The target is a diguanylate cyclase from Hyphomicrobiales, possibly just one domain of it.

Target sequence: MPSHLDPFAAALHEEERKRLGLSETEIVELATAFRRFGFWRLDLGSGLFFASREIFEIFGMPFTEGPMNLIEVTSKIHPEDLAILMETFERSSSQRLGYHNTYRVRQETGYKLVRSVAKYRDKPESDAGEIVGITYECLDSWQPVTFSDD

Starting minibinder: SEKEELVELFENVKDEVEDEMTDEQKKDLEKIVKLFDKLEKADDDDDDEIEKLLKQLRKGVRKLLGQGKNDFVFVFVKLIAYTNKRRRRRRRRQ

A model of the two together, with the target as the first chain:
Amino acid sequence: MPSHLDPFAAALHEEERKRLGLSETEIVELATAFRRFGFWRLDLGSGLFFASREIFEIFGMPFTEGPMNLIEVTSKIHPEDLAILMETFERSSSQRLGYHNTYRVRQETGYKLVRSVAKYRDKPESDAGEIVGITYECLDSWQPVTFSDD
Amino acid sequence: SEKEELVELFENVKDEVEDEMTDEQKKDLEKIVKLFDKLEKADDDDDDEIEKLLKQLRKGVRKLLGQGKNDFVFVFVKLIAYTNKRRRRRRRRQ
Repeated sequence: MPSHLDPFAAALHEEERKRLGLSETEIVELATAFRRFGFWRLDLGSGLFFASREIFEIFGMPFTEGPMNLIEVTSKIHPEDLAILMETFERSSSQRLGYHNTYRVRQETGYKLVRSVAKYRDKPESDAGEIVGITYECLDSWQPVTFSDD
Repeated sequence: SEKEELVELFENVKDEVEDEMTDEQKKDLEKIVKLFDKLEKADDDDDDEIEKLLKQLRKGVRKLLGQGKNDFVFVFVKLIAYTNKRRRRRRRRQ
């Protein structure tokens, strides 16, 4: 199957969504059901990282209003995965395209697998723009690859 | 300036964590220091040279992040921000 040049082709599917009688809210509810799923944005100009409650839960951090501690977030990511994440993040930022990564997040014992999907977007009040994304825990019992580094 | 803010951020992070770094990590850090020195001295209108230096800087900082030096995440974000801002300005001139 050929891949799309724009992985965020939601506008291309809007007429089919309406034909099937599904709201955008229903699609989000279905897409986020039965797993820990959160939303975030990183303002590149300020460096401030904002995240929904679920992101705090995924990274094992107590919820706070306002910016999330980005140093602590990155410390929870396996260093080998962090390096790849940063490279992918950089490449996607330069091309104004989305990216996705699957990576290991530290827990009390071992690591769990999470996935992020993100994209760059311009911001009128910022010359640098921002990255917005979603992150969710992967279902472990049906994963085609199992990490055993516990 | 934006360049001065970036250099100041880097120096502050470096001073905060340098004592905790191994000798090998300090060698990697010194390469980044030299690249920042070149960035400071570069002609601000030399877009190609600055783009080249910023690419080298992002690569060097990514390496430190991969070694667990997480404080440098703010330097990395600022490097991306500065790169994007310069690319945006360059496109507007064209």

Every structure and every effect on binding described here is a computed prediction, not a measurement.

The first trial, N70A + V77A + K85L, gives a large predicted loss against the starting design. All three edits lie in the binder's fourth helix. Ala70 still meets the target's Thr74 and Ser75, but Ala77 no longer reaches the target's Leu44, and Leu85 lets go of its Asp127. Losing hydrophobic packing and a lysine beside an acid could both be costly.

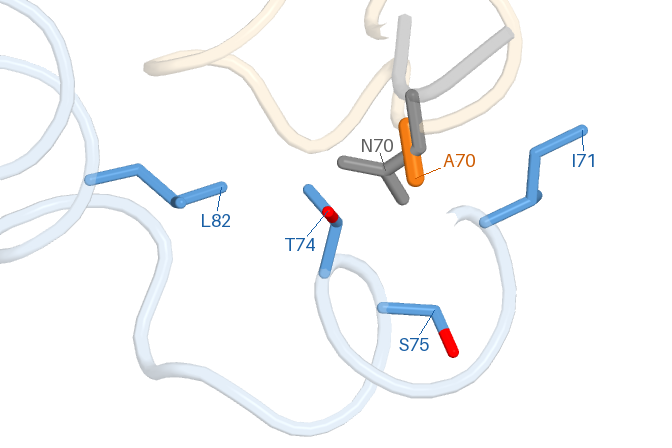
N70A near the target's Thr74 and Ser75, with the old side chain gray, the new one orange and target residues blue. Only one of the repeated predictions is pictured each time, with dashes for its possible hydrogen bonds; the description keeps to bonds found in a majority of the models.

F74M + V77I + R88L leaves predicted binding about the same, so the starting design remains the running best. Met74 trades the target's Ile71 for Gly47, and Ile77 trades Leu44 for Leu42. Leu88 cannot keep arginine's hydrogen bond to the target's Asp127 backbone, but new bonds from the binder's Asn70 and Lys78 may compensate.

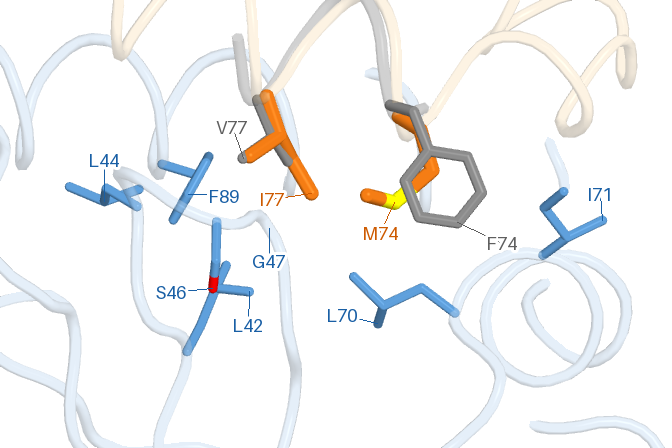
V77I and F74M among the target's Leu42, Leu44, Gly47, Leu70 and Ile71.

R62E + A81I is predicted to diminish binding sharply, and the binder's placement becomes too uncertain to read new contacts. Arg62, in its third helix, had formed a salt bridge with the target's Glu90 and packed against Met86 and Glu87. A glutamate there would presumably be repelled, while Ile81 may crowd the target's Leu44.

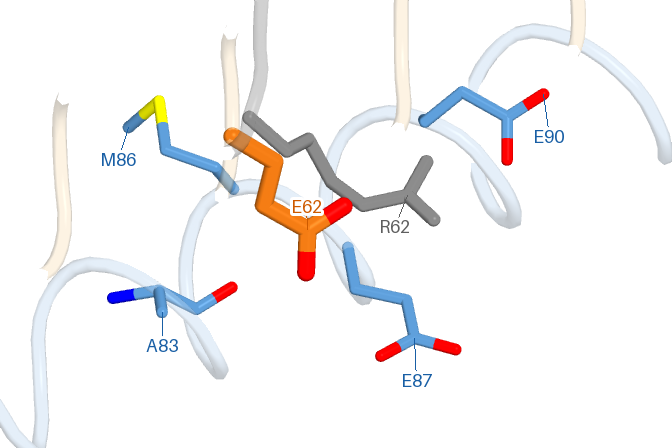
R62E beside the target's Met86, Glu87 and Glu90.

I80V + R89E brings a predicted loss. One carbon shorter, Val80 keeps the target's Phe89 and Glu90 but falls short of Leu44, which suggests that isoleucine fills this space better. The binder's Arg89 had only grazed the target's Asp127, and Glu89 makes no lasting contact.

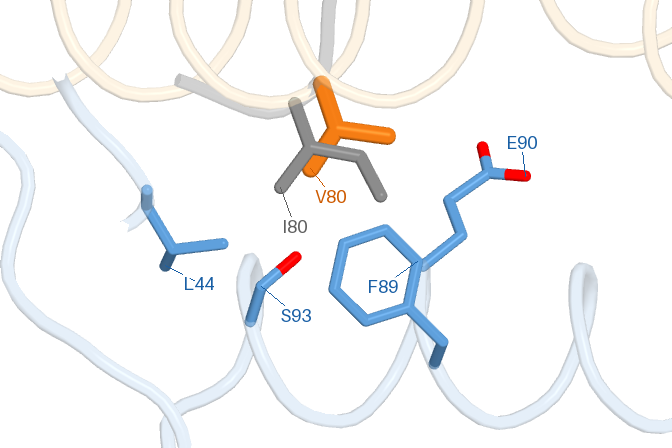
I80V with the target's Leu44, Phe89, Glu90 and Ser93.

N70L + F74Y yields a predicted gain and becomes the running best. The binder's new Leu70 lies against the target's Thr74 and Ser75, as asparagine did, but with a nonpolar surface. Tyr74 preserves the ring's packing on the target's Leu70 and Ile71 and adds a hydrogen bond to that leucine's backbone. The bond is a plausible source of the gain, though the leucine edit may contribute too.

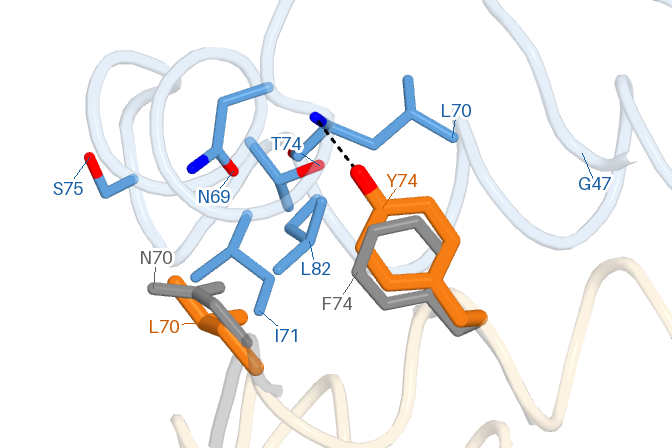
F74Y and N70L against the target's Leu70, Ile71, Thr74 and Ser75.

With R62K + L70Q + A81F, the result is a predicted loss. Lys62 keeps the salt bridge to the target's Glu90 but leaves Glu87. Gln70 extends to the target's Leu82, and Phe81 to its Gly45 and Ala128. Meanwhile the binder's Val77 and Ile80 both come off the target's Leu44, as though the new ring were propping the helix away.

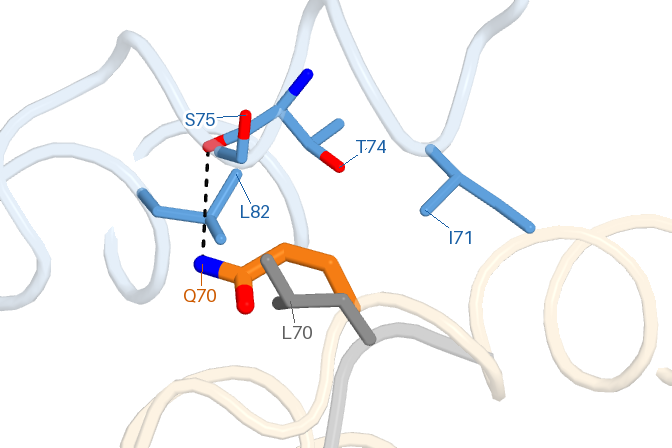
L70Q near the target's Thr74, Ser75 and Leu82.

A large predicted loss follows R62Y + V73I + R92Y. Tyr62 hydrogen-bonds to the target's Met86 backbone, but removing the two arginines costs salt bridges to its Glu90 and Asp127. Ile73 shifts from the target's Ile71 toward Met86, and the binder's Tyr74 loses its hydrogen bond. Aromatic rings seem poor substitutes for charge beside these acids.

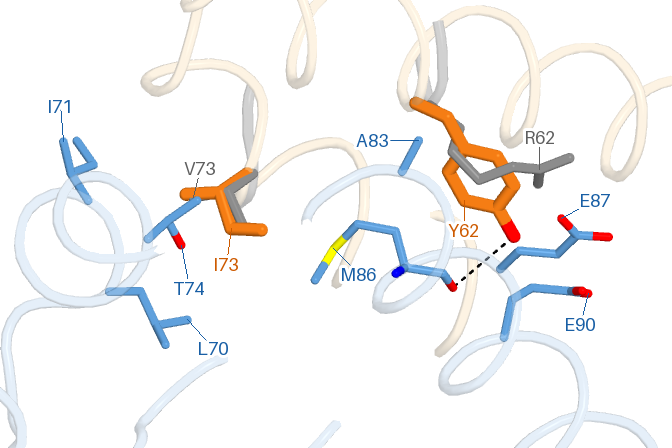
R62Y and V73I with the target's Leu70, Ile71, Met86, Glu87 and Glu90.

A81G + R88K is predicted to boost binding, and both edits carry forward. Gly81 only skims the target's Leu44 and Ala128. Arg88 had bonded to the target's Ser126 backbone and Asp127, whereas Lys88 pairs with Asp122, despite the positive Arg96 nearby. The binder's Val77 gains the target's Leu42, and Lys78 bonds to the Gly45 backbone. Glycine usually destabilizes a helix, but here it may allow a closer approach.

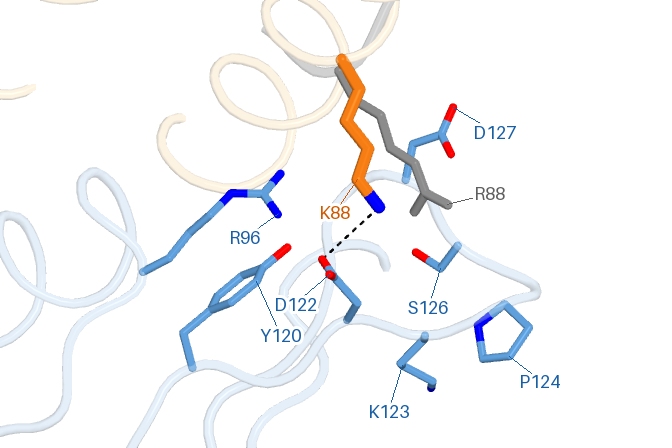
R88K among the target's Arg96, Asp122, Ser126 and Asp127.

F76M + K78D + N84T produces a large predicted loss. The binder's Phe76 had covered the target's Met86, Phe89 and Glu90, while methionine hardly reaches Met86. Asp78 and Thr84 give up hydrogen bonds to the target's Gly45 and Ala128 backbones, with Thr84 resting on Tyr120 instead. The missing ring is a likely culprit, though its effect is not isolated.

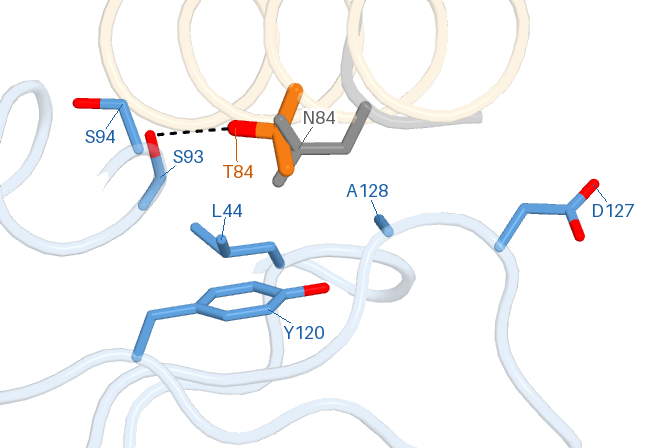
N84T near the target's Tyr120 and Ala128.

L70Y + V77M + K85R is predicted to diminish binding. Each larger side chain finds more of the target: Tyr70 adds Leu82, Met77 reaches Leu70 and Phe89, and Arg85 bonds to the Gly45 backbone. Yet binder positions 77 and 80 lose the target's Leu44, and Lys78 loses its hydrogen bond, so the extra reach may come at the expense of fit.

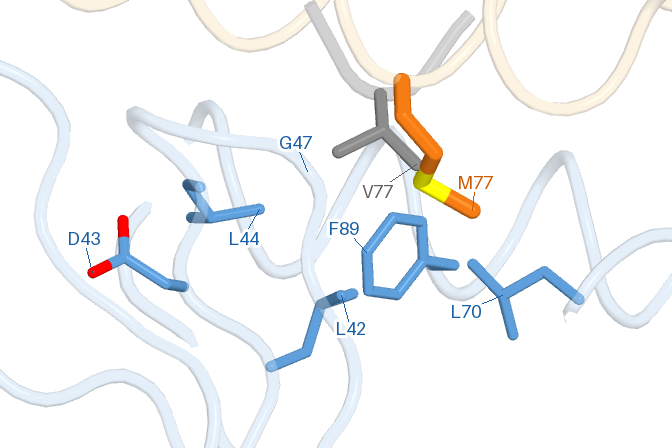
V77M among the target's Leu42, Leu44, Leu70 and Phe89.

For D71E + K78I + N84V there is a predicted gain, making this the running best. The binder's Glu71, like the aspartate, merely brushes the target's Ile71. Ile78 and Val84 exchange hydrogen bonds for packing, the first against the target's Ser46 and the second against Ser94, Tyr120 and Ala128. The binder's Ile80 also gains the target's Ser93, and Arg87 bonds to the Ser94 backbone. Snug nonpolar contact appears to outweigh the bonds surrendered.

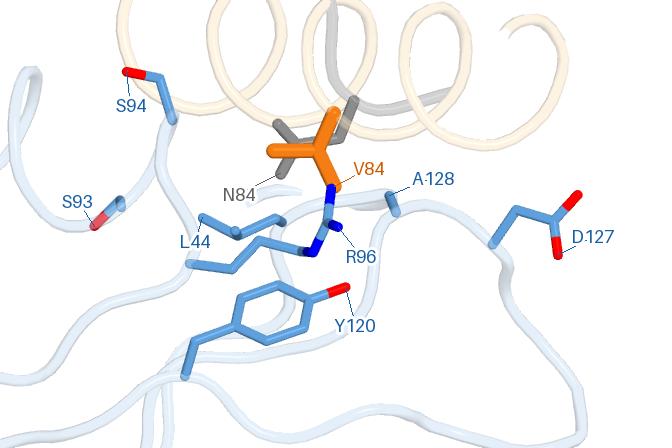
N84V with the target's Ser94, Tyr120 and Ala128.

E2D + F76Y makes no appreciable difference to predicted binding and is not kept. Binder position 2, in the first helix, has no stable contact either way. Tyr76 hydrogen-bonds to the target's Glu90 and Met86 backbone but leaves Phe89, and packing on the target's Ser93 and Ser94 slips. These changes may simply cancel.

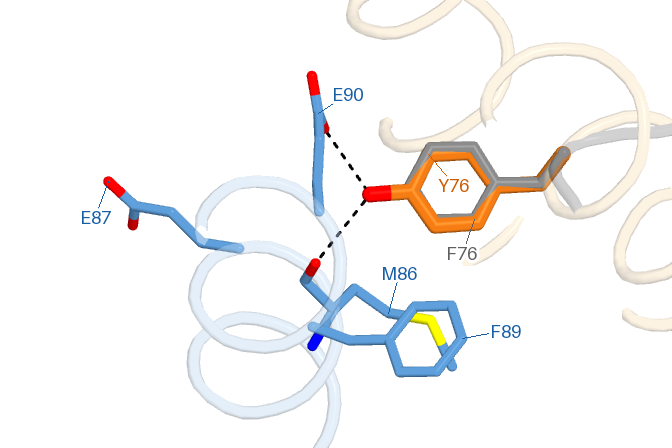
F76Y beside the target's Met86, Phe89 and Glu90.

Y74F + I78S causes a large predicted loss. Without its hydroxyl, Phe74 loses the bond to the target's Leu70 and retains only Ile71, while Ser78 leaves the target's Ser46. The binder's Phe76 and Val77 shed contacts too. This fits the idea that Tyr74 and Ile78 together help seat the helix.

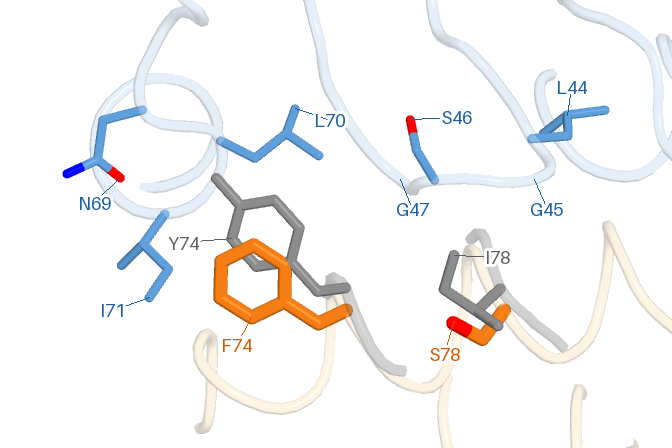
Y74F and I78S with the target's Ser46, Gly47, Leu70 and Ile71.

Next, V73M + G81W is predicted to diminish binding greatly. Met73 swaps the target's Ile71 for Met86, and Trp81 spreads over its Leu44, Gly45 and Ala128. The binder's Lys85 gains a salt bridge to the target's Asp127, but Val77, Ile78 and Ile80 each lose packing, as expected if tryptophan acts as a wedge.

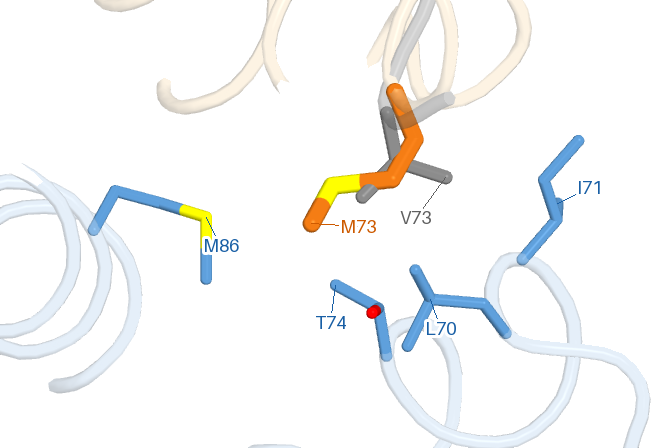
V73M among the target's Leu70, Ile71 and Met86.

The predicted loss from G81Y + K85R is large. Tyr81 covers the same target residues as tryptophan, and Arg85 keeps the target's Asp127 but not Ala128. Farther along the helix, the binder's Leu70, Tyr74 and Val77 all give up contacts. Again a ring at 81 seems to disturb packing well beyond its own site.

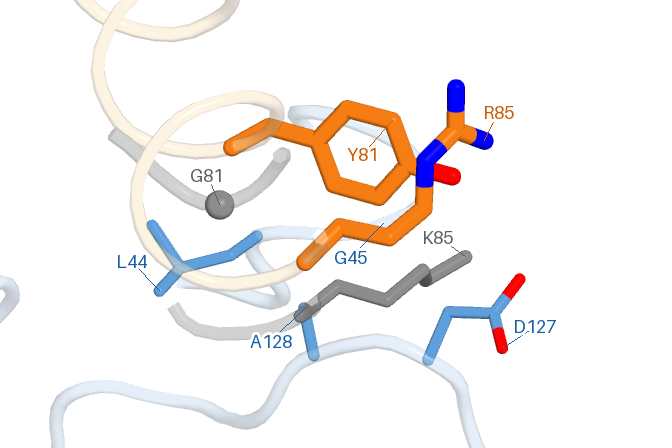
G81Y and K85R near the target's Leu44, Gly45, Asp127 and Ala128.

R62K + L65R + R87Q leads to a large predicted loss. Lys62 forms salt bridges with the target's Glu87 and Glu90, so missing charge pairing there is not the explanation. Arg65 sets a charged side chain against the target's hydrophobic Met86, where leucine probably sits more comfortably, and Gln87 drops the hydrogen bond to the target's Ser94 backbone.

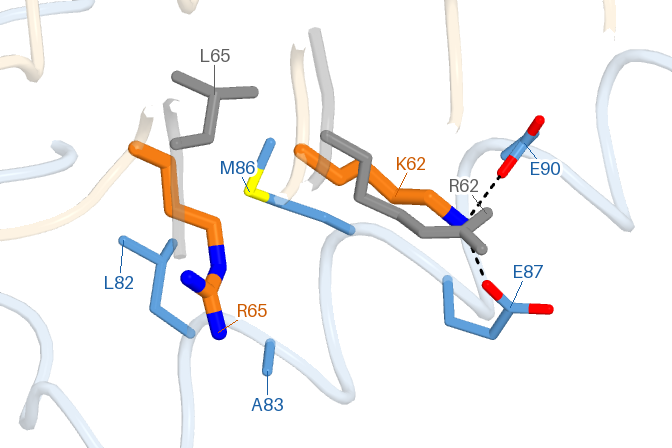
R62K and L65R beside the target's Met86, Glu87 and Glu90.

G81A + K88R, which restores two starting residues, gives a predicted loss. Ala81 presses on the target's Leu44, and the binder's Tyr74, Ile78 and Ile80 each lose a contact. Arg88 keeps the salt bridge to the target's Asp122 but lacks the hydrogen bond Lys88 now makes to Tyr120. This supports the glycine and lysine as a pair without separating their contributions.

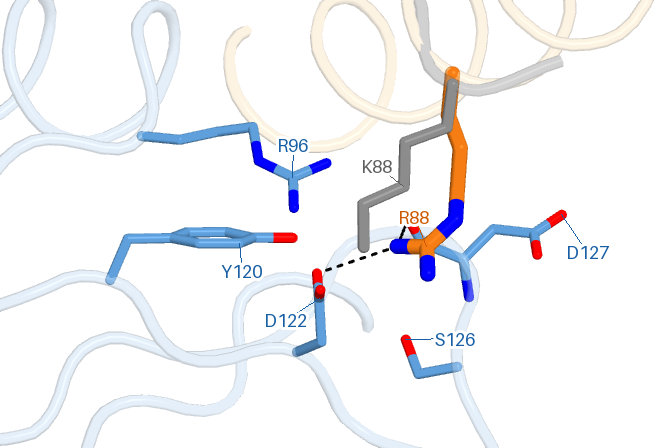
K88R with the target's Tyr120, Asp122 and Asp127.

R62Q + F76P is predicted to diminish binding. Neutral Gln62 loses the salt bridge to the target's Glu90, and Pro76 loses its Phe89 and Glu90, leaving both on Met86 alone. Proline may also bend the helix, which would explain why the binder's Ile80, Val84 and Arg87 slip from the target's Ser93 and Ser94.

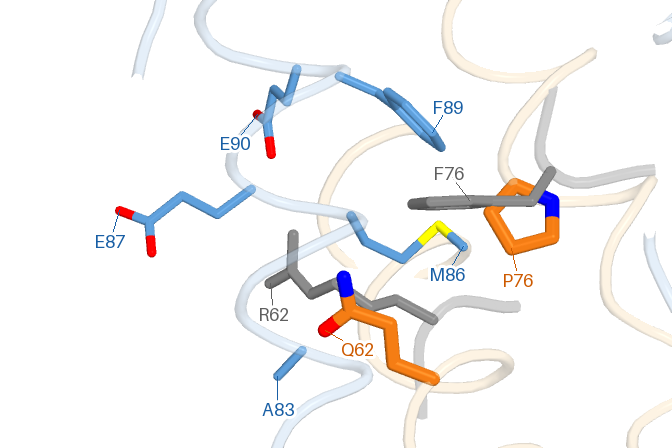
R62Q and F76P with the target's Met86, Glu87, Phe89 and Glu90.

The best design overall carries N70L + D71E + F74Y + K78I + A81G + N84V + R88K, with a large predicted gain over the start and a confidently modelled interface.

Final minibinder: SEKEELVELFENVKDEVEDEMTDEQKKDLEKIVKLFDKLEKADDDDDDEIEKLLKQLRKGVRKLLGQGKLEFVYVFVILIGYTVKRRKRRRRRQ

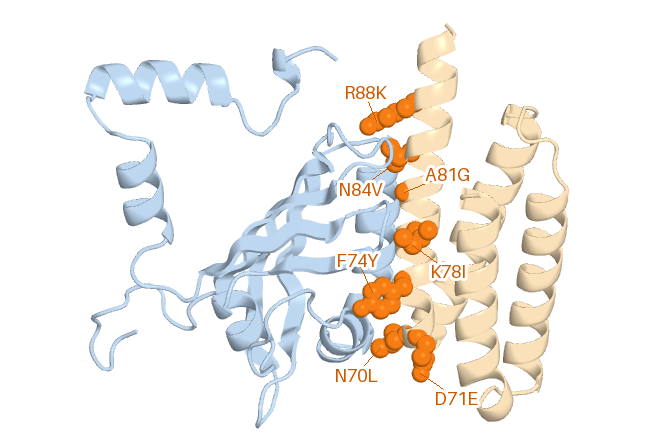
The final complex, with the target pale blue, the binder pale orange and side chains that differ from the start as orange spheres.

Against this target, the predictions favor a closely seated, largely nonpolar face on the binder's fourth helix, though these preferences are inferred from edits made in groups. Binder Leu70, Val73, Val77 and Ile80 supply aliphatic packing over the target's Leu42, Leu44, Leu70, Ile71, Thr74 and Phe89, with Ile78 against its Ser46 and Val84 against its Tyr120. Binder position 74 suits a tyrosine that can bond to the target's Leu70 backbone, and 76 suits phenylalanine or tyrosine beside the target's Met86, which the binder's Leu65 also covers. Position 81 does best as glycine.

Around that face, the predictions favor positive side chains: Arg58 and Arg62 for the target's Glu90, Lys88 for its Asp122, Lys85 and Arg92 by its Asp127, and Arg87 for its Ser94 backbone. They argue against bulk at binder position 81, shrinking 77 or 80, losing the ring at 76, and removing or reversing the charge at 62. A side chain that touches more of the target is not favored if its neighbors lose their grip.